# Substitutions in a minibinder against water-soluble KcsA

The site on this water-soluble analogue of the bacterial potassium channel KcsA posed a mixed chemical problem. Nonpolar helical surface lay beside charged side chains and a loop with polar backbone groups, so a binder had to cover greasy patches without leaving polar atoms short of partners.

Target sequence: SADHEREAQKAEEELQKVLEEASKKAVEAERGAPGAALISYPDAIWWSVETATTVGYGDRYPVTEEGRKVAEQVMKAGIEVFALVTAALATDFVRREEERRGH

Starting binder, 94 residues: SEEEKERIFEEALFRRGQLYVEYKEKVENAKTDEEKAKIAEELIEILKEDNKKVHKALGIPYYDGGNYDYAHAIASFLMDDDEVIDKALERVFN

Structure prediction before any mutation:
């Protein structure tokens, strides 16, 4: 479980780096495009969190081909991290229940 | 309330993580490309309907123009074969 916790934390830290880079790329790709809503870094950060968690697009989304490619990369990274975190949490919960009952 | 919205969001994240793990295993155990495509279609539809509910609960407008991108990312997570991914997307959108 310590190995699972370290892997989950490392994965979360890597996702944060992916979101920061994706936010920059999305703003660069979307700047100047007609109708673009992803034109400031703060809006792009929030959008990247929504995208990585696969909550889906709300009122801010990319309208360019490159912006949509960035979005897909964010979605894939988020899906992989959340699957890993879920597996780690499930393993840790079972271990703690066994320890609690053993006392 | 803001506390309720945070709870709804956190519950959605946990639910999605469970579905990703479950459906990845289903695809890994599938015997044919058609079965893999059907499994992916099922997850995509489950998550599409869940997103509508989550958006409503959070008060966020639902935009269905991104559904293809979302579906493609899900299918690509489940499998690496572009032909099977395309079959899954055809099932969802045709």
């Amino acid at each position: 479980s310590a190995d699972h916790e370290r892997e989950a934390q490392k994965a979360e830290e890597e996702l944060q780096k992916v979101l920061e880079e994706a936010s920059k790329k999305a703003v660069e790709a979307e700047r100047g495009a007609p109708g673009a809503a992803l034109i400031s870094y703060p809006d792009a950060i929030w959008w990247s969190v929504e995208t990585a968690t696969t909550v889906g697009y709300g009122d801010r989304y990319p309208v360019t081909e490159e912006g949509r490619k960035v979005a897909e990369q964010v979605m894939k990274a988020g899906i992989e991290v959340f699957a890993l975190v879920t597996a780690a949490l499930a393993t840790d919960f079972v271990r703690r229940e066994e320890e609690r009952r053993g006392h | 309330s803001e506390e309720e919205k945070e709870r709804i969001f956190e519950e959605a994240l946990f639910r999605r993580g469970q579905l990703y793990v479950e459906y990845k295993e289903k695809v890994e155990n599938a015997k044919t490309d058609e079965e893999k495509a059907k499994i992916a279609e099922e997850l995509i539809e489950i998550l599409k309907e869940d997103n509508k509910k989550v958006h409503k609960a959070l008060g966020i407008p639902y935009y269905d123009g991104g559904n293809y991108d979302y579906a493609h990312a899900i299918a690509s997570f489940l499998m690496d074969d572009d032909e099977v991914i395309d079959k899954a997307l055809e099932r969802v959108f045709n």

All structures and binding outcomes here are model predictions, and experiments might show something different. Each candidate was compared with the template, the best design up to that point, and its substitutions were kept only if it became the new template. Substitutions always refer to the binder, and target residues are identified as such.

1. R16N+G17N+P61R altered helix 1 and a loop. Arg16 had hydrogen-bonded to target Thr54, including its backbone, while Gly17 grazed target Phe82, Ala83 and Thr86, and Pro61 brushed the target loop. Predicted binding was reduced, and the candidate could not be placed reliably. Asparagine may have been too short to replace arginine, or too bulky to replace glycine.

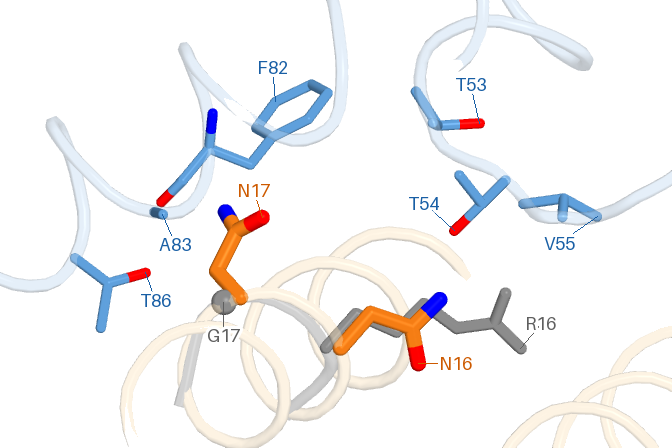
R16N and G17N overlaid on the template's pose near target Thr54, Phe82 and Thr86, with old side chains gray, new ones orange and target residues blue. The close-ups each come from a single predicted structure, whose polar contacts are dashed; some don't hold up in repeat predictions, and the text doesn't count them.

2. In R16L+Y70F+F77E, the residues replaced were Arg16 and, in helix 3, Tyr70 against target Thr54 and Phe77 against target Ile79 and Glu80. Predicted binding was sharply reduced, with no dependable binding geometry. Leucine's side chain cannot donate hydrogen bonds, and a glutamate near target Glu80 could be repelled, so more than one cause was plausible.

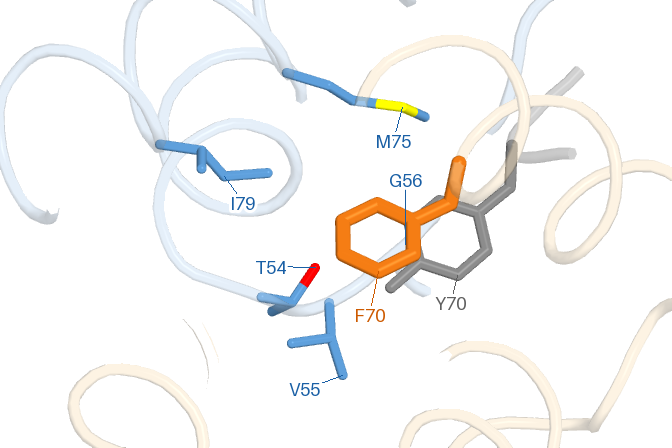
Y70F near target Thr54, Val55 and Met75.

3. P61V+G66E changed two loop residues, both of which had only brushed the target around Tyr57. Predicted binding was essentially unchanged. Glu66 reached target Tyr61 and Val61 stayed marginal, while binder Asp69 lost its hydrogen bond to target Tyr57. The gain and loss may have offset each other.

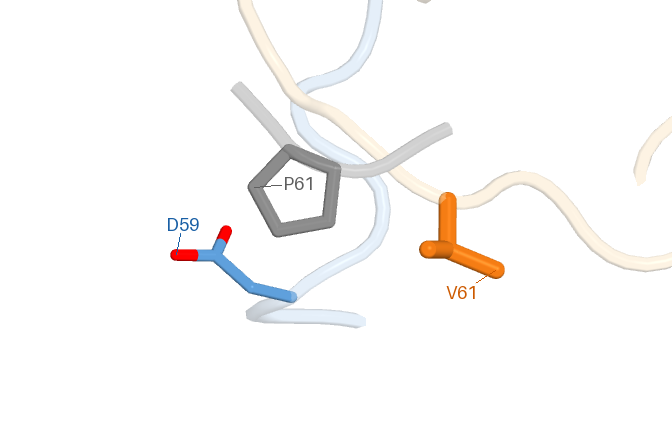
P61V beside target Asp59.

4. V21L+D69E lengthened two side chains. Val21 had rested on target Ala83; Asp69 had formed a salt bridge with target Arg68, hydrogen-bonded to target Tyr57 and touched target Met75. Predicted binding improved, and this candidate became the template. Leu21 spanned target Ala83, Thr86 and Ala87, Glu69 kept the salt bridge and lay against target Arg68 and Glu72, and binder Phe77 also reached target Ala83. Fuller coverage of the small alanines probably helped, although neither substitution was tested alone.

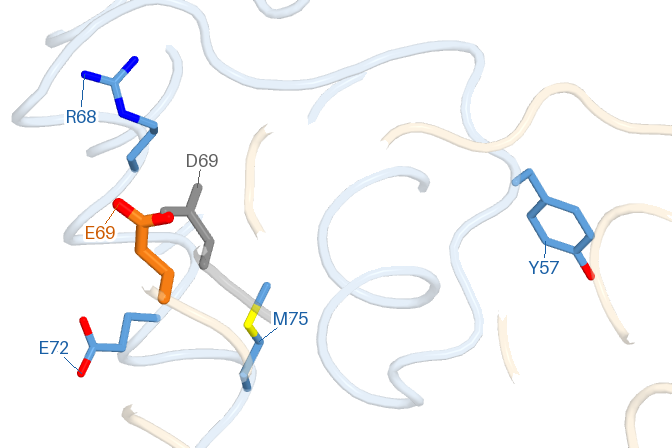
D69E among target Tyr57, Arg68, Glu72 and Met75.

5. Q18I+E69Q replaced Gln18, which skimmed target Thr86, and the salt-bridging Glu69. The pair left predicted binding about the same. Ile18 remained peripheral, Gln69 lay against target Arg68 and Met75, and binder His55 met target Tyr57. The salt bridge therefore seemed dispensable here, with a neutral side chain of similar shape in its place.

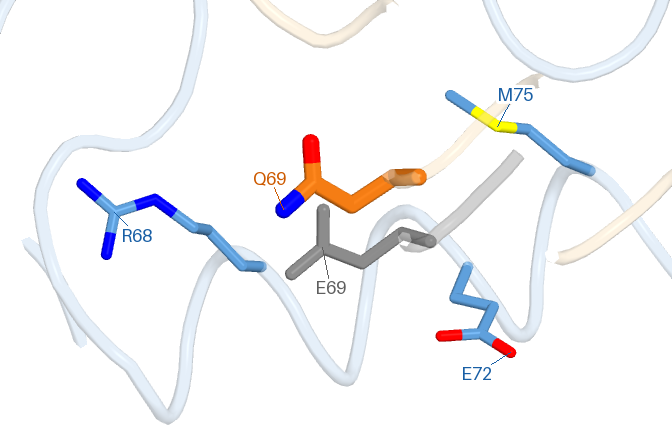
E69Q with target Arg68, Glu72 and Met75.

6. F9Y+R16Y+A73K involved Phe9, against target Thr53 and Val55; Arg16, bonded to target Thr54; and Ala73, against target Met75. A large reduction in predicted binding followed, and the placement became uncertain. Lysine may not have fitted the space alanine occupied, or a rigid ring may have been a poor substitute for the flexible arginine.

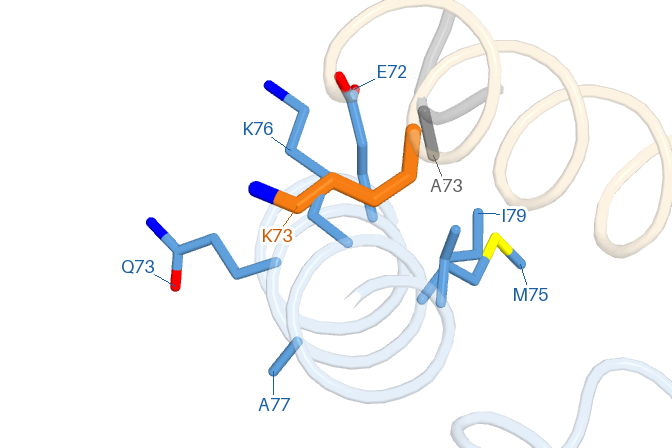
A73K overlaid on the template's pose, near target Glu72, Met75 and Lys76.

7. E6A+L13V+R16K shortened three side chains in helix 1. Glu6 had made no lasting target contact, Leu13 had touched target Thr53 and Phe82, and Arg16 had engaged target Thr54 and Val55. With predicted binding improved, all three entered the template. Val13 retained leucine's partners, and Lys16 kept the hydrogen bond to the target Thr54 backbone and the contact with target Val55. Lysine apparently preserved enough of arginine's reach and charge, but no new contact explained the gain.

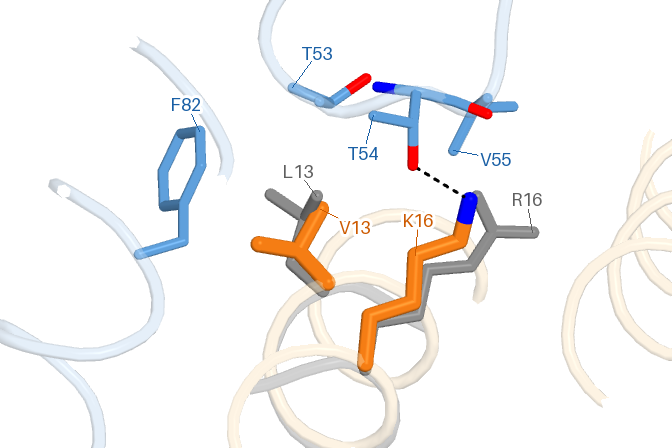
R16K and L13V facing target Thr53, Thr54, Val55 and Phe82.

8. P61F+S76N+F77A replaced Pro61 and Ser76, which grazed target Gly58 and Lys76 respectively, and Phe77, which covered target Ile79, Glu80 and Ala83. Predicted binding was greatly reduced. Asn76 settled against target Lys76 and Phe61 skimmed target Tyr57, but Ala77 scarcely reached the helix. Binder Tyr20 also lost its hydrogen bond to target Thr54, and binder Glu69 its packing with target Arg68. Removing the large ring at 77 was the likeliest cause.

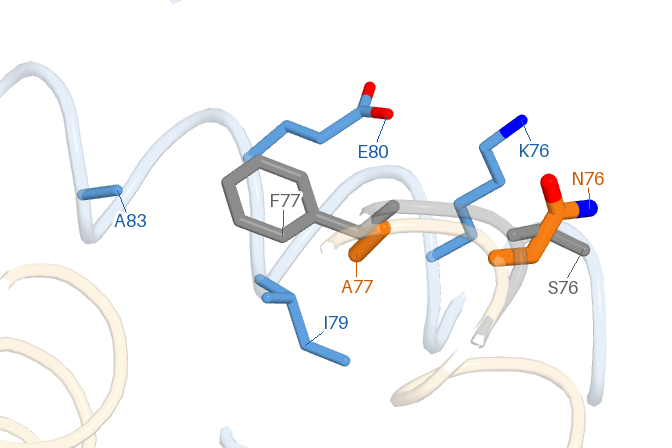
F77A and S76N opposite target Lys76, Ile79, Glu80 and Ala83.

9. Q18N+F77W shortened the peripheral Gln18 and enlarged the ring over target Ile79, Glu80 and Ala83. The result was reduced predicted binding. Asn18 stayed marginal, and Trp77 kept the nonpolar contacts while hydrogen-bonding to target Glu80. However, binder Phe14 left target Thr86 and binder Tyr20 left target Ala83. The bigger ring may have shifted helix 1, costing more than the hydrogen bond repaid.

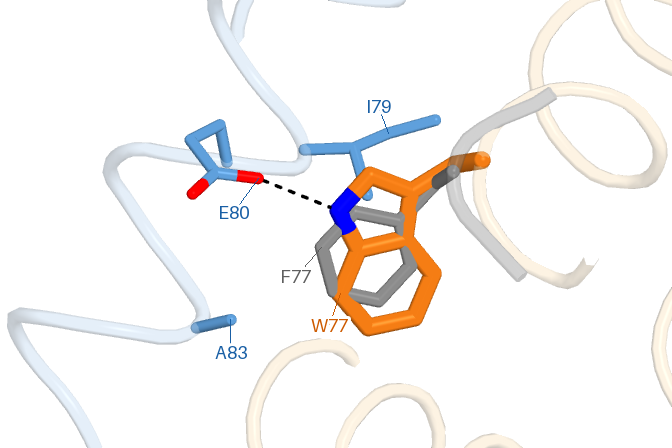
F77W over target Ile79, Glu80 and Ala83.

10. V54F+E69F put aromatic rings in place of Val54, a helix 2 residue just reaching target Val55, and Glu69, the partner of target Arg68. Predicted binding was reduced by a wide margin. Both rings met those same partners, but the salt bridge vanished, along with contacts from binder Tyr20 to target Ala83 and binder Tyr63 to target Tyr61. Since glutamine had been tolerated at 69, bulk or lost polarity seemed a better explanation than lost charge alone.

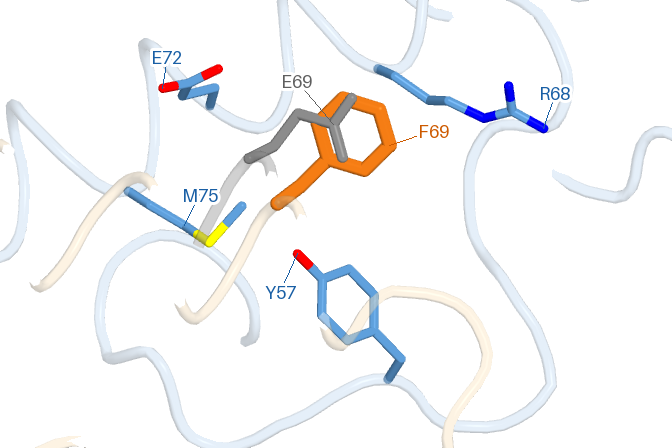
E69F amid target Tyr57, Arg68, Glu72 and Met75.

11. F14M+E69D exchanged Phe14, which lay on target Thr86 and Leu89, and returned the salt-bridging Glu69 to aspartate. This combination reduced predicted binding. Asp69 still paired with target Arg68 and touched target Met75, but Met14 kept only target Leu89, and binder Tyr20 lost target Ala83. Thinner coverage of the helix or the shorter reach at 69 could have been responsible.

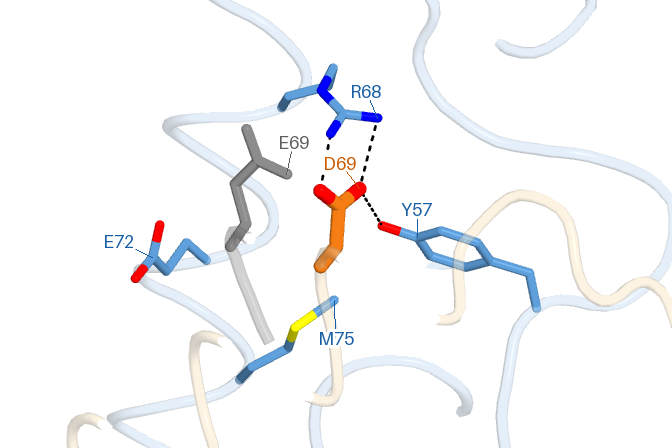
E69D near target Tyr57, Arg68, Glu72 and Met75.

12. F9Y+Y70P added a hydroxyl to Phe9, which touched target Thr53 and Val55, and replaced Tyr70, which touched target Thr54 and Met75. Predicted binding was greatly improved, making this the new template. Tyr9 moved to target Trp46, and Pro70 nestled against target Val55, Gly56 and Met75. Binder Tyr63 and Glu69 both engaged target Tyr57, the latter by a hydrogen bond, while binder Lys16, Tyr20 and His55 lost hydrogen bonds to target Thr54 or Val55. Proline is often tolerated near the start of a helix, and its compact ring may have allowed a closer fit, though the two contributions could not be separated. Tyr9's presence here suggested that it had not, by itself, caused the loss in candidate 6.

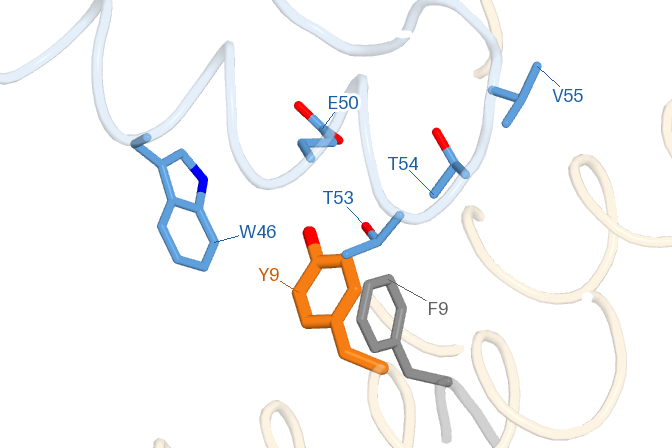
F9Y near target Trp46, Glu50, Thr53 and Val55.

13. F14I+E69I+S76A affected Phe14, on target Thr86; Ser76, grazing target Lys76; and Glu69, now hydrogen-bonded to target Tyr57 and lying along target Arg68, Glu72 and Met75. Predicted binding was heavily reduced, and no trustworthy complex emerged. Isoleucine could not maintain the hydrogen bond, which, like candidate 10, suggested a preference for polarity at 69.

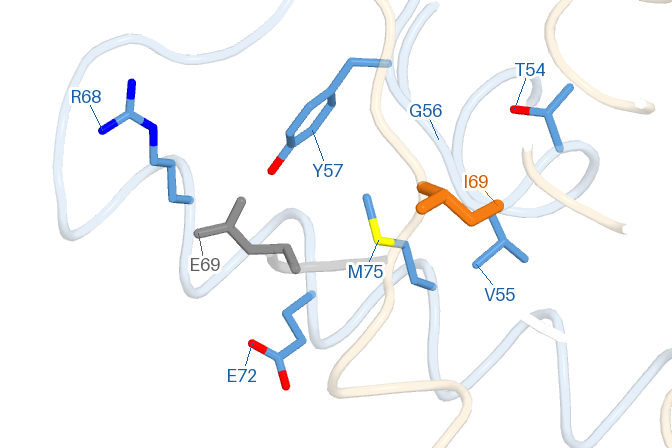
E69I overlaid on the template's pose, near target Tyr57, Arg68, Glu72 and Met75.

14. E10A+M79F changed a helix 1 residue and a loop residue, neither in regular contact with the target. There was no appreciable change in predicted binding. The new side chains also stayed clear, and the loss of binder Phe77's contact with target Glu80 appeared to matter little.

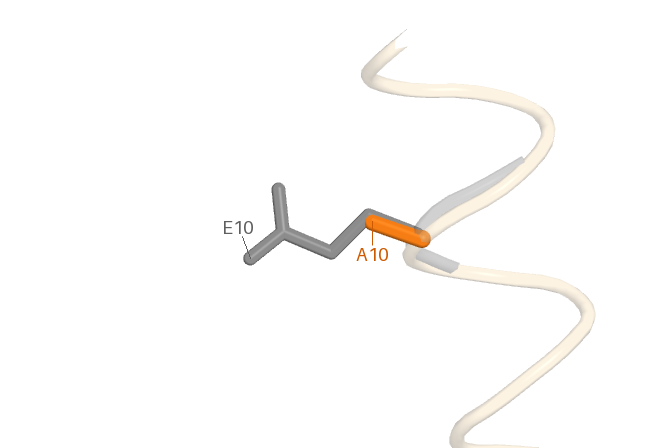
E10A, with no target residue close enough to be drawn.

15. Y20W+G66V+I74M altered Tyr20, on target Ile79 and Ala83; Gly66, just touching target Tyr57; and Ile74, on target Val55. Predicted binding was much reduced. Trp20 kept only target Ala83, Val66 met target Tyr57 and Tyr61, and Met74 switched to target Ile79 and Phe82. Binder Tyr9 and Asn51 gained contacts, but binder Leu21, Tyr63 and Glu69 each lost a partner. The new shapes probably disturbed an already close fit.

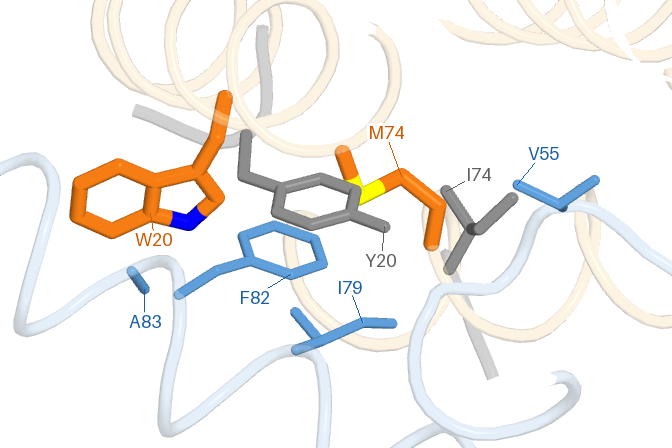
Y20W and I74M around target Val55, Ile79, Phe82 and Ala83.

16. K87E+R91K modified helix 4, where neither residue had persistently touched the target. Predicted binding was nevertheless strongly reduced, and the binder's position was left in doubt. The contacts offered no explanation; an effect of charge reversal on the binder's own fold was only a possibility.

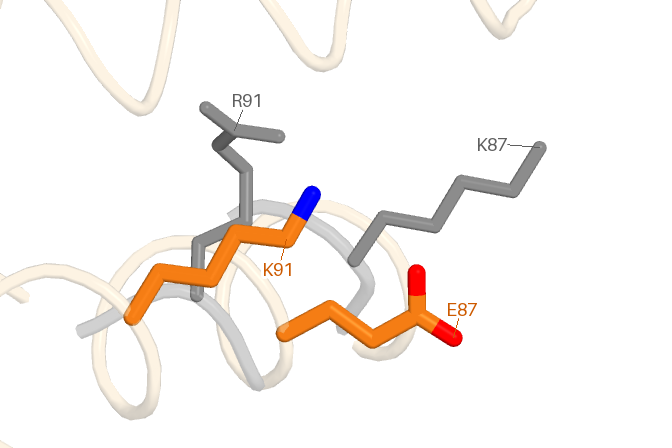
K87E and R91K, with no target residue near enough to appear.

17. A37I+D64N replaced a helix 2 residue and a loop residue, both without sustained target contacts. Predicted binding held roughly level. Neither replacement engaged the target, which probably accounted for the indifference.

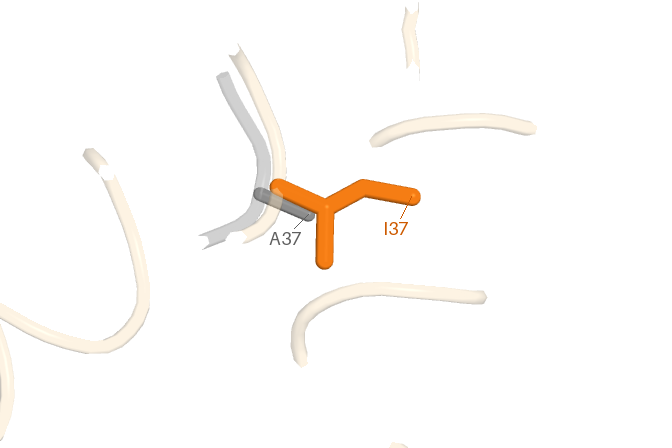
A37I, with no target residue within drawing range.

18. F14Q+I60L exchanged Phe14, on target Thr86, and Ile60, a loop residue against target Asp59. Predicted binding was again about unchanged. Gln14 only skimmed target Thr86 and Leu60 preserved its contact, while binder His55 reached target Thr54 and binder Tyr63 formed a backbone-to-backbone hydrogen bond with target Tyr57. Either these gains compensated, or the ring at 14 was not essential in this template.

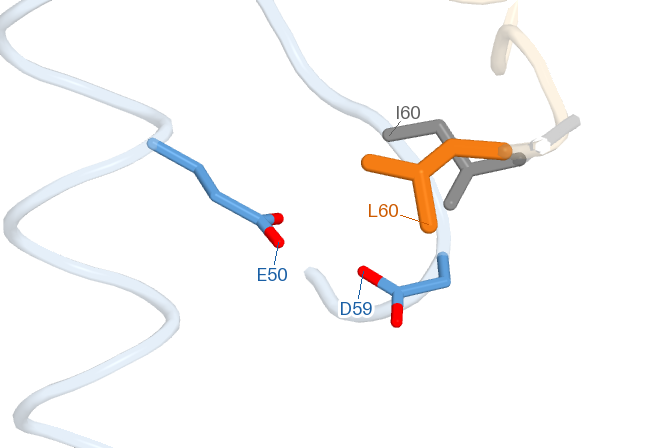
I60L beside target Glu50 and Asp59.

The best design overall was candidate 12, carrying E6A+F9Y+L13V+R16K+V21L+D69E+Y70P. Its predicted binding was greatly improved over the start, and its interface was modelled with confidence.

Final binder: SEEEKARIYEEAVFRKGQLYLEYKEKVENAKTDEEKAKIAEELIEILKEDNKKVHKALGIPYYDGGNYEPAHAIASFLMDDDEVIDKALERVFN

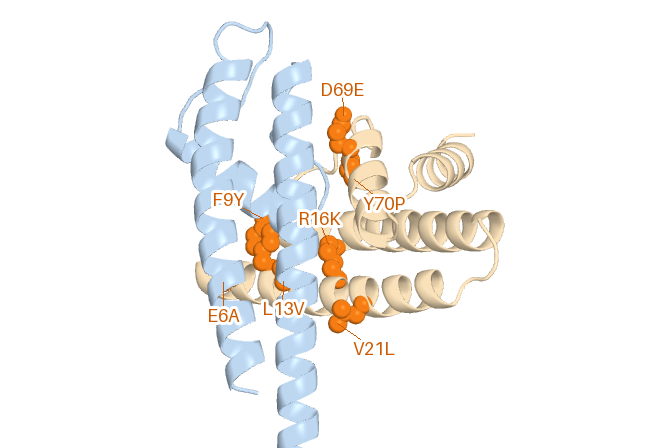
The whole final complex, with the target pale blue, the binder pale orange and side chains that differ from the start shown as orange spheres.

The predictions favored well-fitted nonpolar coverage of the target helix from Met75 to Ala87. Binder Leu21 spanned target Ala83, Thr86 and Ala87, while binder Tyr20 and Phe77 shared target Ile79 and Ala83. Small binder residues served elsewhere, with Val13 against target Thr53 and Phe82 and Ala73 against target Met75.

Around the target loop, they favored the pairing of compact Pro70 against target Val55 and Gly56 with Tyr9 against target Trp46. Binder Ile74 supported target Val55, binder Tyr63 met target Tyr57 and Tyr61, and binder Asn51 and His72 supplied hydrogen bonds to the target Thr54–Val55 backbone and target Glu72, respectively. A long polar side chain suited position 69, beside target Tyr57 and Arg68, and a long basic one suited position 16, beside target Thr54.

Predicted binding was reduced in candidates with tryptophan at 20 or 77, alanine or glutamate at 77, a nonpolar residue at 69, lysine at 73, an uncharged residue at 16, or the K87E+R91K pair. Because every candidate combined substitutions, these remained cautions rather than isolated effects. Overall, the predictions favored side chains that fitted together across the site over added bulk or any single hydrogen bond.